Researcher: The target is a SpoU-type tRNA/rRNA methyltransferase domain-containing protein from a marine sediment metagenome: MEIDGEEMRSVAMIRTKHWNNAYSVMRTANGLGFDYVYLVDLGMGKPPRMNRKKIDLGRRPHDMFQLLTMERFMEEVVPSYNVVSMELTEEAQELVEFEWPENPLIVVGPENGDIPDNILGVGQQVKVSMRDVVNCFNVACAASIAMWDYSSKVKK

The starting design is an 80-residue minibinder: GKLKVEVNGLELTLPADGSQSIEEDRRLYEALAANGVTVRELKEAFDEIEDEEAAMHAHAFAHLYRLWRFRNGLLTPDDQ

Structure prediction before any mutation:
């Protein structure tokens, strides 16, 4: 069987509340060779009408953005990947020391909330330690840091 | 609302808001495969959808069909 790409690497954004974050992740993912951005249980209204064509850097946005409910994400997507969740928990490994699995799915939570426990319980958790003055990175920044770390360690 | 899309003579009906159940989608995947519909053909048909939200849901369905075809050993270069 011939499939475009032998290895998948993707990002999932859980209940993303702002389209600018989703598009920032899409642009970074496309630039770093990530395959898909899953938008799970969308926390915002309808997608902006014009953005499909403006952010297509060699791929159309709807070839890359995959809009899913949590149920469909957990049942039909997660089994194809090794989940790596970005969270500031005591259980999380430091990203700098993290060894990436094959077929990673980087998961980031909503702008003002945590990744749901049903996702955290699947796969591994990573964190980027910050100075005390910052609670967390913007969701798009967190995803971009993880994607860059992957690219620096695995895909050269 | 509902979307009606024709692919290879097959009329496909999907919810415009992505609310269709996993079981209903599985039945559609099987029908699409039985009628020789590739992922590429399905996406081309969905490109005709004008409503942005409906289009995103439809293309998500096409992506899940791709994953289903892969898991079932059905994915071929023609799906590209």
């Amino acid at each position: 069987m011939e499939i475009d790409g032998e290895e998948m690497r993707s990002v999932a954004m859980i209940r993303t509340k702002h389209w600018n974050n989703a598009y920032s992740v899409m642009r970074t993912a496309n630039g770093l060779g990530f395959d898909y951005v899953y938008l799970v249980d969308l926390g915002m209204g309808k997608p902006p009408r014009m953005n499909r064509k403006k952010i297509d850097l060699g791929r159309r946005p709807h070839d890359m953005f995959q809009l899913l409910t949590m149920e469909r994400f957990m049942e039909e997507v997660v089994p194809s990947y090794n989940v790596v969740s970005m969270e500031l928990t005591e259980e999380a490994q430091e990203l700098v020391e993290f060894e990436w699995p094959e077929n990673p799915l980087i998961v980031v939570g909503p702008e003002n909330g945590d990744i749901p426990d049903n996702i955290l319980g699947v796969g591994q958790q990573v964190k980027v330690s910050m100075r005390d003055v910052v609670n967390c990175f913007n969701v798009a920044c967190a995803a971009s840091i993880a994607m860059w770390d992957y690219s620096s360690k695995v895909k050269k | 609302g509902k979307l009606k899309v024709e692919v290879n003579g097959l009329e496909l009906t999907l919810p415009a808001d992505g609310s269709q159940s996993i079981e209903e989608d599985r039945r559609l995947y099987e029908a699409l495969a039985a009628n020789g519909v590739t992922v590429r053909e399905l996406k081309e048909a969905f490109d005709e959808i004008e409503d942005e939200e409906a289009a995103m849901h439809a293309h998500a369905f096409a992506h899940l069909y791709r994953l289903w075809r892969f898991r079932n050993g059905l994915l071929t270069p023609d799906d590209q």

How does it sit?

Modeller: Its third helix lies across the target's strand residues Tyr36, Tyr38, Phe65 and Gln66. Its first helix meets target Arg72 and Glu76, while its second forms salt bridges with target Arg60 and Asp63. Every structure and binding outcome here comes from computation rather than experiment.

Researcher: Does the binder lose affinity with Glu52→Asp and Gln80→Arg?

Modeller: No, it gains predicted affinity and becomes the running best. The shorter Asp52 keeps the salt bridge to target Arg52 and adds a hydrogen bond to the target's Met50 backbone. Arg80 finds no lasting partner, so Asp52 looks the likelier cause, though neither mutation is isolated.

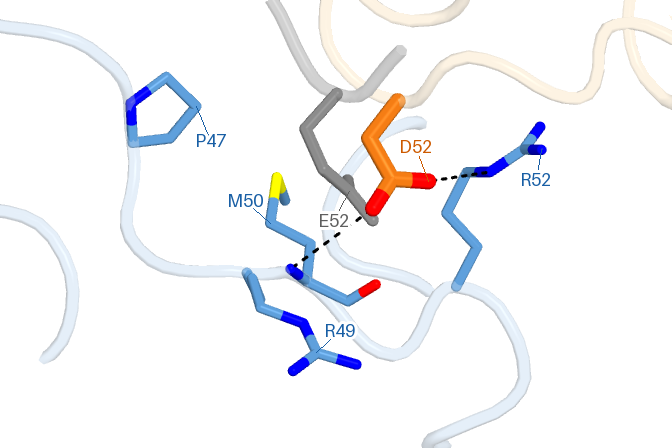
Glu52→Asp, old side chain gray and new orange, with target Pro47, Arg49, Met50 and Arg52 in blue. Dashes in these pictures mark polar contacts in a single prediction; only those that persist from model to model count as bonds in the text.

Researcher: Is Leu67→Tyr with Arg80→Leu expected to enhance or reduce affinity?

Modeller: Expected to reduce it greatly. Tyr67 hydrogen-bonds to target Tyr38 but gives up leucine's contact with target Met8, while Leu80 only grazes the target. Binder Tyr29 and Arg66 also lose polar contacts, so the larger ring may disturb the fit.

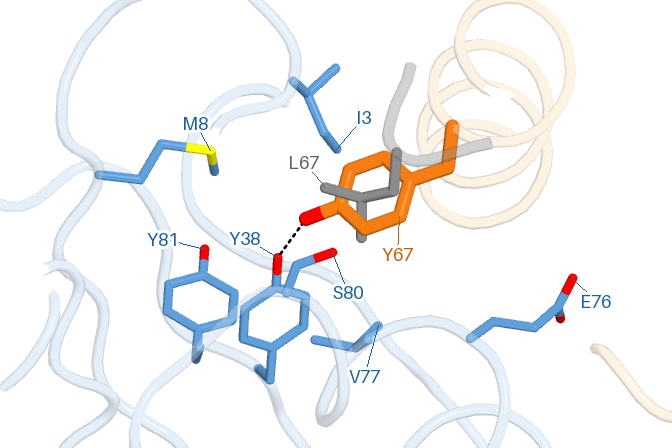
Leu67→Tyr with target Ile3, Met8, Tyr38, Glu76 and Val77.

Researcher: Would swapping the running best for the Met56→Leu design improve our hit?

Modeller: Yes, a predicted improvement, and it is carried forward. This third-helix position still rests against target Pro47 and Met50, and trades target Phe65 and Leu67 for His62. Leucine is hydrophobic like methionine but less flexible, which may suit the patch.

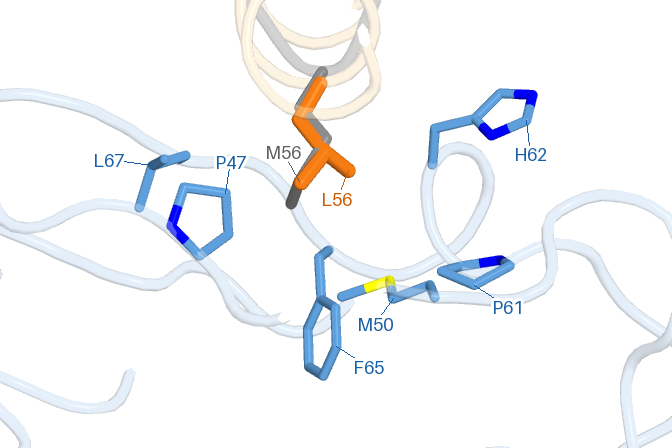
Met56→Leu with target Pro47, Met50, His62 and Phe65.

Researcher: Would Arg26→Gly with His63→Trp bind weaker than the running best, or stronger?

Modeller: Much weaker is the prediction, with no reliable placement on the target. Tryptophan may not fit where His63 hydrogen-bonds to target Tyr38, and glycine may destabilize the first helix. Either could be responsible.

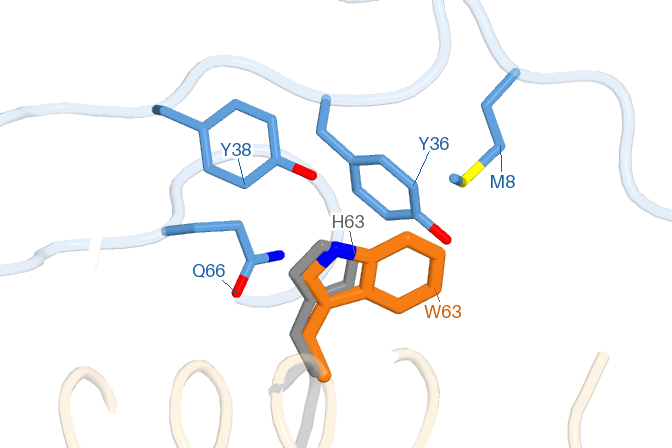
His63→Trp overlaid on the earlier pose, with target Tyr36, Tyr38 and Gln66.

Researcher: Should Ala60→Met be considered a gain-of-binding mutation?

Modeller: No, it loses binding in the prediction. Ala60, in the third helix, nestles against target Gln66 and Leu67. Methionine meets target Leu68 instead, and binder backbone hydrogen bonds to target Arg52 disappear, suggesting that the bulk displaces the helix.

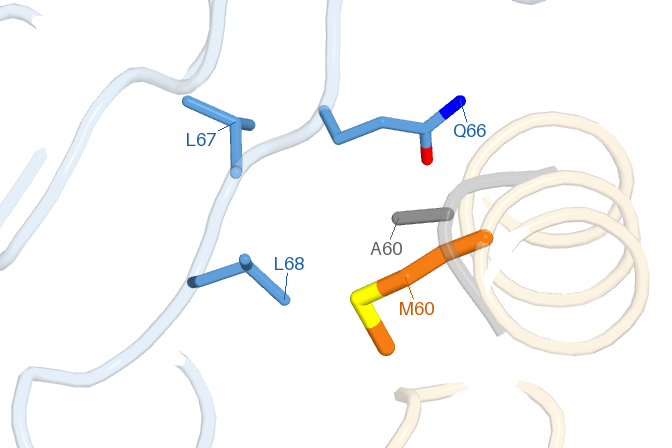
Ala60→Met with target Gln66, Leu67 and Leu68.

Researcher: Does the Leu64→Arg design lose affinity?

Modeller: No, it gains modelled affinity and becomes the running best. Leucine offers only packing, whereas arginine forms a salt bridge with target Glu76 and a hydrogen bond with target Gln66. The binder shifts, and its Ala60 backbone also bonds to that glutamine. These gains apparently outweigh the nearby positive charge of target Arg72 and lost bonds to target Arg52.

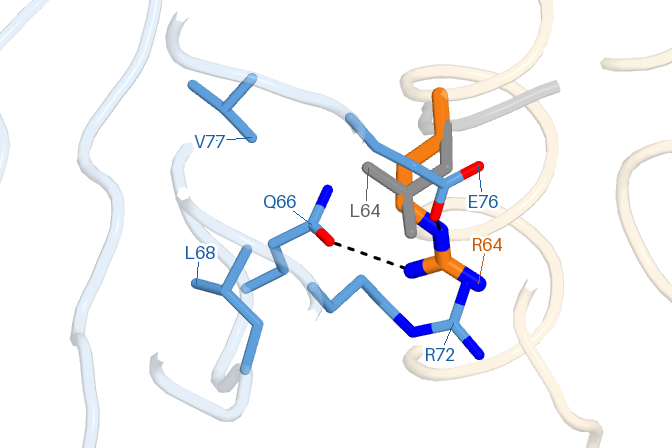
Leu64→Arg with target Gln66, Arg72 and Glu76.

Researcher: Would adopting Asp25→Ser with Arg64→Leu improve our hit?

Modeller: No, a predicted setback. In the first helix, Ser25 makes a hydrogen bond to target Arg72 in place of a salt bridge, and Leu64 cannot supply arginine's bonds to target Gln66 and Glu76. Both changes plausibly weaken the charge pairing.

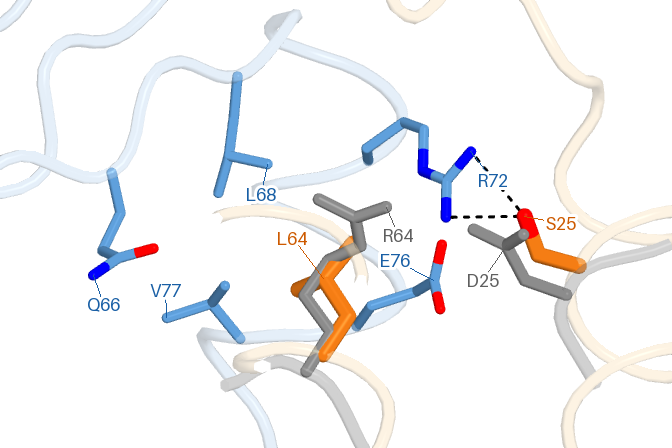
Arg64→Leu and Asp25→Ser with target Gln66, Arg72 and Glu76.

Researcher: Would the Asn35→Arg design bind weaker or stronger?

Modeller: Probably neither; the predictions are roughly equal, and the running best stays. Neither side chain at this first-helix position holds a contact with the target.

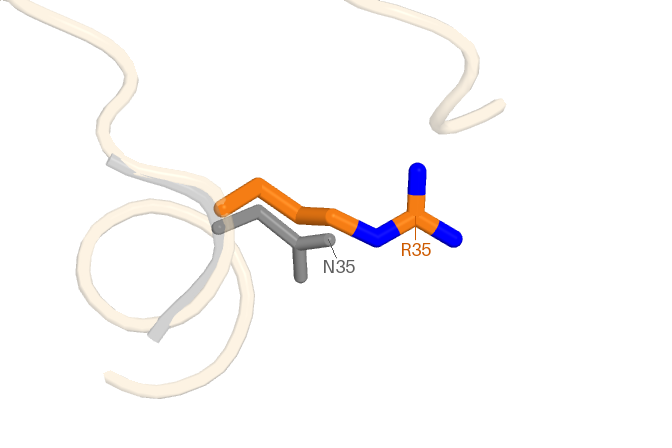
Asn35→Arg, with no target residue near enough to draw.

Researcher: Should Ala60→Leu count as a gain of binding?

Modeller: No, predicted binding falls sharply. Alanine's close fit against target Gln66 gives way to a complex too uncertain to interpret. Crowding by the larger side chain is a reasonable guess.

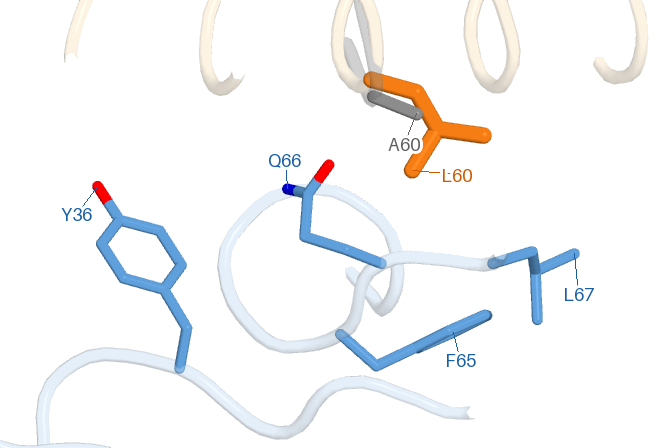
Ala60→Leu with target Tyr36, Phe65, Gln66 and Leu67.

Researcher: With binder Arg64 now present, does Ala60→Met lose affinity?

Modeller: Yes, much of the predicted affinity is lost. Met60 keeps the packing and backbone hydrogen bond with target Gln66, but binder Leu56 leaves target Phe65 and binder Arg71 no longer rests against target Ser80. Accommodating methionine may loosen both ends of the helix.

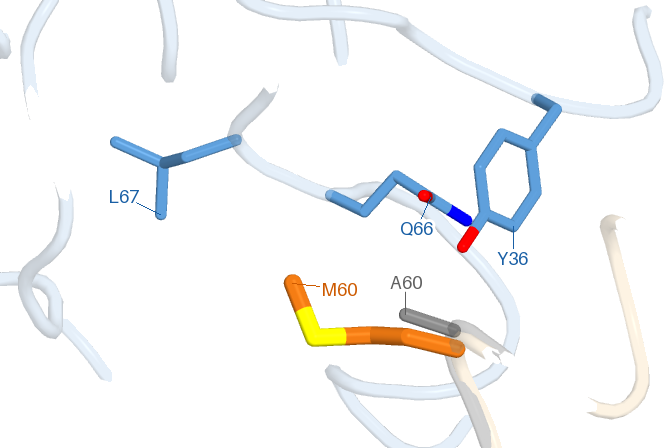
Ala60→Met with target Tyr36, Gln66 and Leu67.

Researcher: Is Asp52→Glu expected to be affinity-enhancing or affinity-reducing?

Modeller: Expected to be neither, so Asp52 stays. It now pairs with target Arg49, while glutamate finds no regular partner. That salt bridge seems to matter little in this pose.

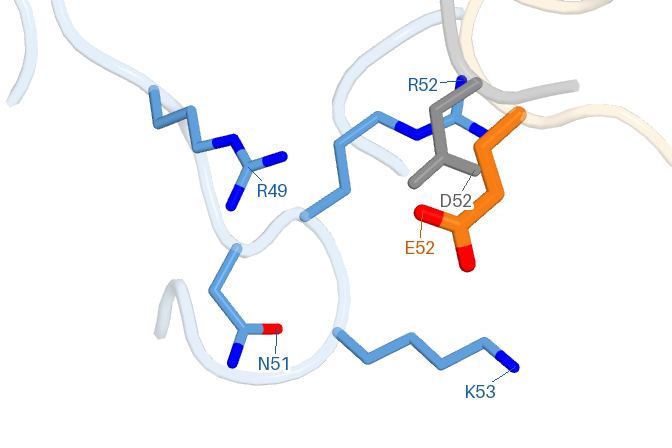
Asp52→Glu with target Arg49, Asn51, Arg52 and Lys53.

Researcher: Would switching to the Pro77→Gly design improve our hit?

Modeller: No, it's a lateral change in the prediction and is not kept. Neither residue at this loop position engages the target steadily. Binder Leu56 loses touch with target Phe65 here too, so that loss alone probably cannot explain a large drop.

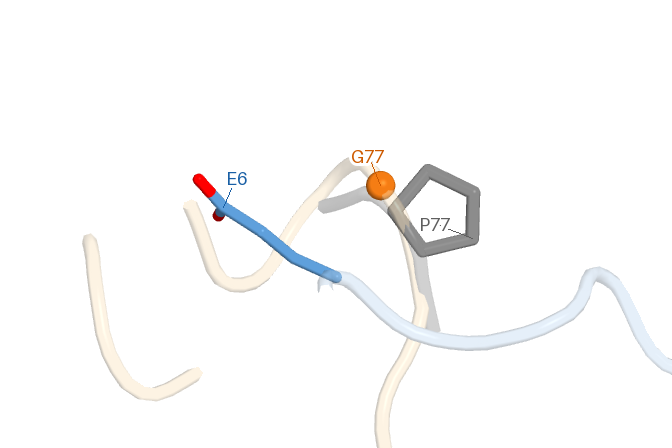
Pro77→Gly with target Glu6.

Researcher: Would Ala60→Thr bind weaker than the running best, or stronger?

Modeller: Far weaker, as modelled. Threonine still touches target Gln66, but the backbone hydrogen bond goes, as does binder Arg64's packing there. Its branch close to the backbone may crowd the site and suit a helix poorly.

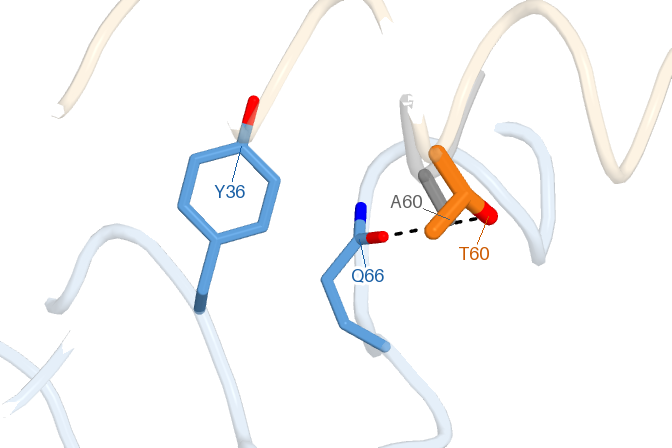
Ala60→Thr with target Tyr36 and Gln66.

Researcher: Should Asp25→Glu with Arg71→Val be considered a gain-of-binding design?

Modeller: No, computed binding drops heavily, and no dependable pose emerges. Valine's side chain cannot replace Arg71's hydrogen bonds to target Ser80 and the target's Glu76 backbone. Glutamate keeps Asp25's charge but may be too long for the bridge to target Arg72. Their effects cannot be separated.

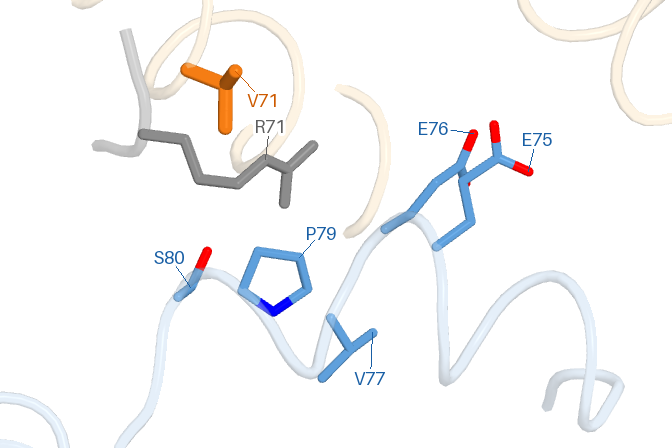
Arg71→Val with target Glu76, Pro79 and Ser80.

Researcher: Does Gln20→Arg with Arg66→Leu lose affinity?

Modeller: Yes, a large loss is predicted. Binder loop position 20 keeps its backbone hydrogen bond to target Arg72, while Leu66 only brushes target Met8, where arginine packs. Poorer packing or added positive charge near target Arg72 might contribute, but the contacts don't explain so large a drop.

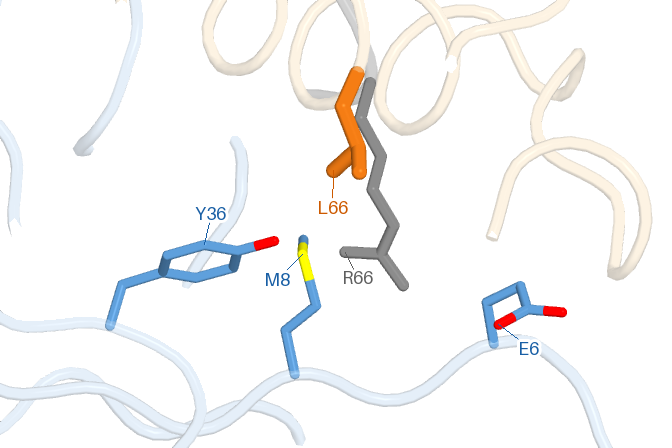
Arg66→Leu with target Glu6, Met8 and Tyr36.

Researcher: Is Gln20→Asp with Arg64→Ala expected to enhance or reduce affinity?

Modeller: Expected to reduce it severely. Asp20 gains a salt bridge to target Arg72, but Ala64 reaches neither target Gln66 nor Glu76, and binder Ala60 and Leu67 lose their backbone hydrogen bonds. The new bridge apparently cannot replace that network.

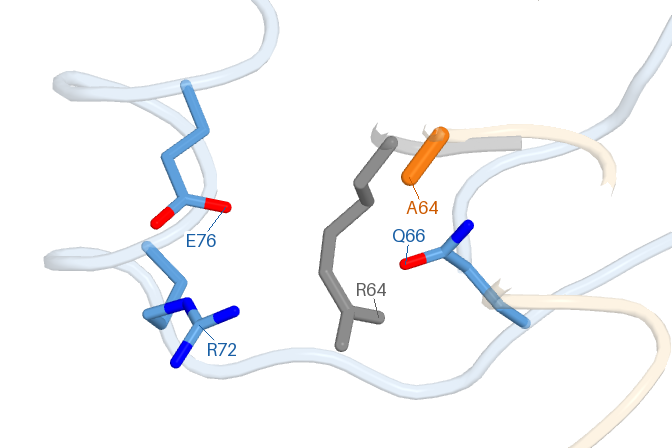
Arg64→Ala with target Gln66, Arg72 and Glu76.

Researcher: Would swapping the running best for the Ala60→Asp design improve our hit?

Modeller: No, a modelled setback. Asp60 retains alanine's contacts with target Gln66, but binder Leu56, Arg64 and Arg71 each lose some packing. Even a short acidic side chain seems to need more room than is available.

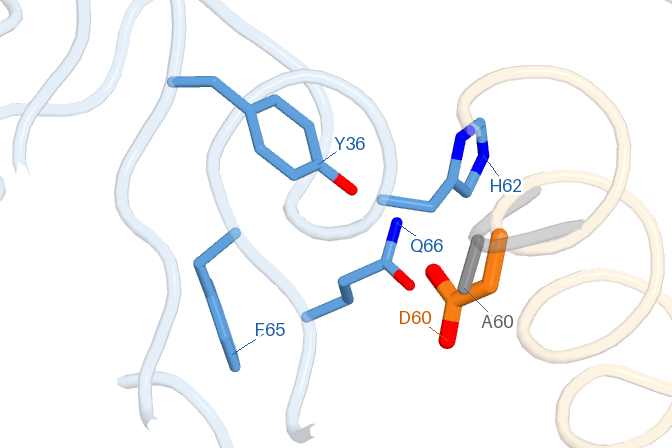
Ala60→Asp with target Tyr36, His62, Phe65 and Gln66.

Researcher: Would His63→Pro with Leu75→Ile bind weaker or stronger?

Modeller: Much weaker, by prediction. Pro63 lacks histidine's hydrogen bond to target Tyr38, and binder Ala60 and Arg64 lose theirs to target Gln66. Proline may distort the third helix, though a role for loop residue Ile75, now against target Gly5, cannot be excluded.

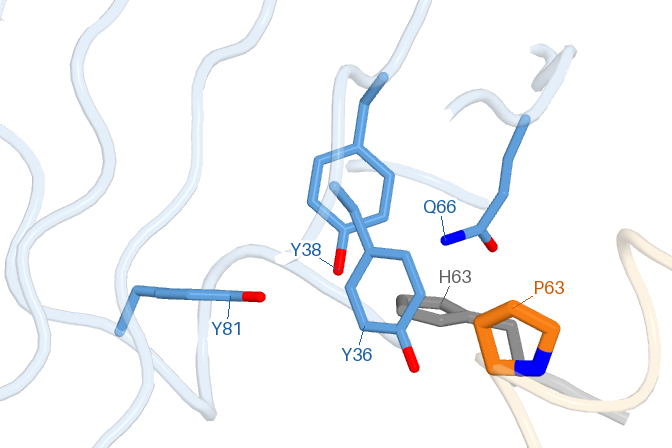
His63→Pro with target Tyr36, Tyr38, Gln66 and Tyr81.

Researcher: Which design is best overall?

Modeller: The one carrying Glu52→Asp, Met56→Leu, Leu64→Arg and Gln80→Arg, predicted to bind far better than the start: GKLKVEVNGLELTLPADGSQSIEEDRRLYEALAANGVTVRELKEAFDEIEDDEAALHAHAFAHRYRLWRFRNGLLTPDDR

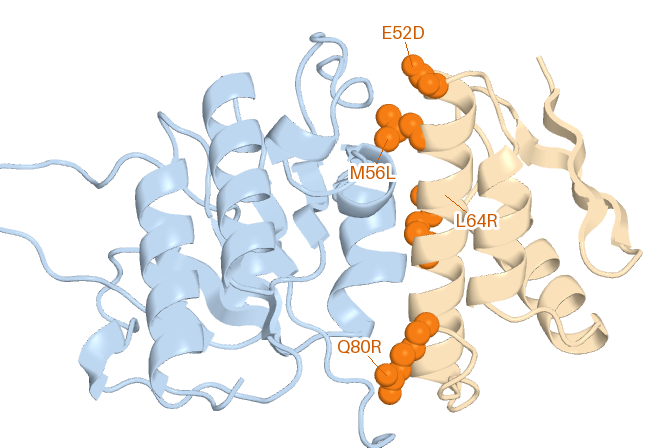
The final complex, target pale blue and binder pale orange, with changed side chains as orange spheres.

Researcher: What does this target want from a binder?

Modeller: The predictions favor a helix lying close against target Gln66. On the binder, that means a small alanine at 60, arginine at 64 to link target Gln66 and Glu76, and leucine at 56 against target His62 and Phe65. Single mutations support each choice.

Paired mutations give less certain support for keeping binder His63 bonded to target Tyr38, binder Arg66 and Leu67 against target Met8, binder Arg71 bonded to target Ser80, and binder Asp25 opposite target Arg72. Binder Arg80 pairs with target Glu6 in the final model, but its own contribution is unknown. Binder positions 35, 52 and 77 tolerate the changes tried.

The predictions argue against enlarging Ala60 or removing Arg64's long, charged side chain and, more tentatively, against putting proline or glycine into the contacting helices or bulkier rings at binder positions 63 and 67.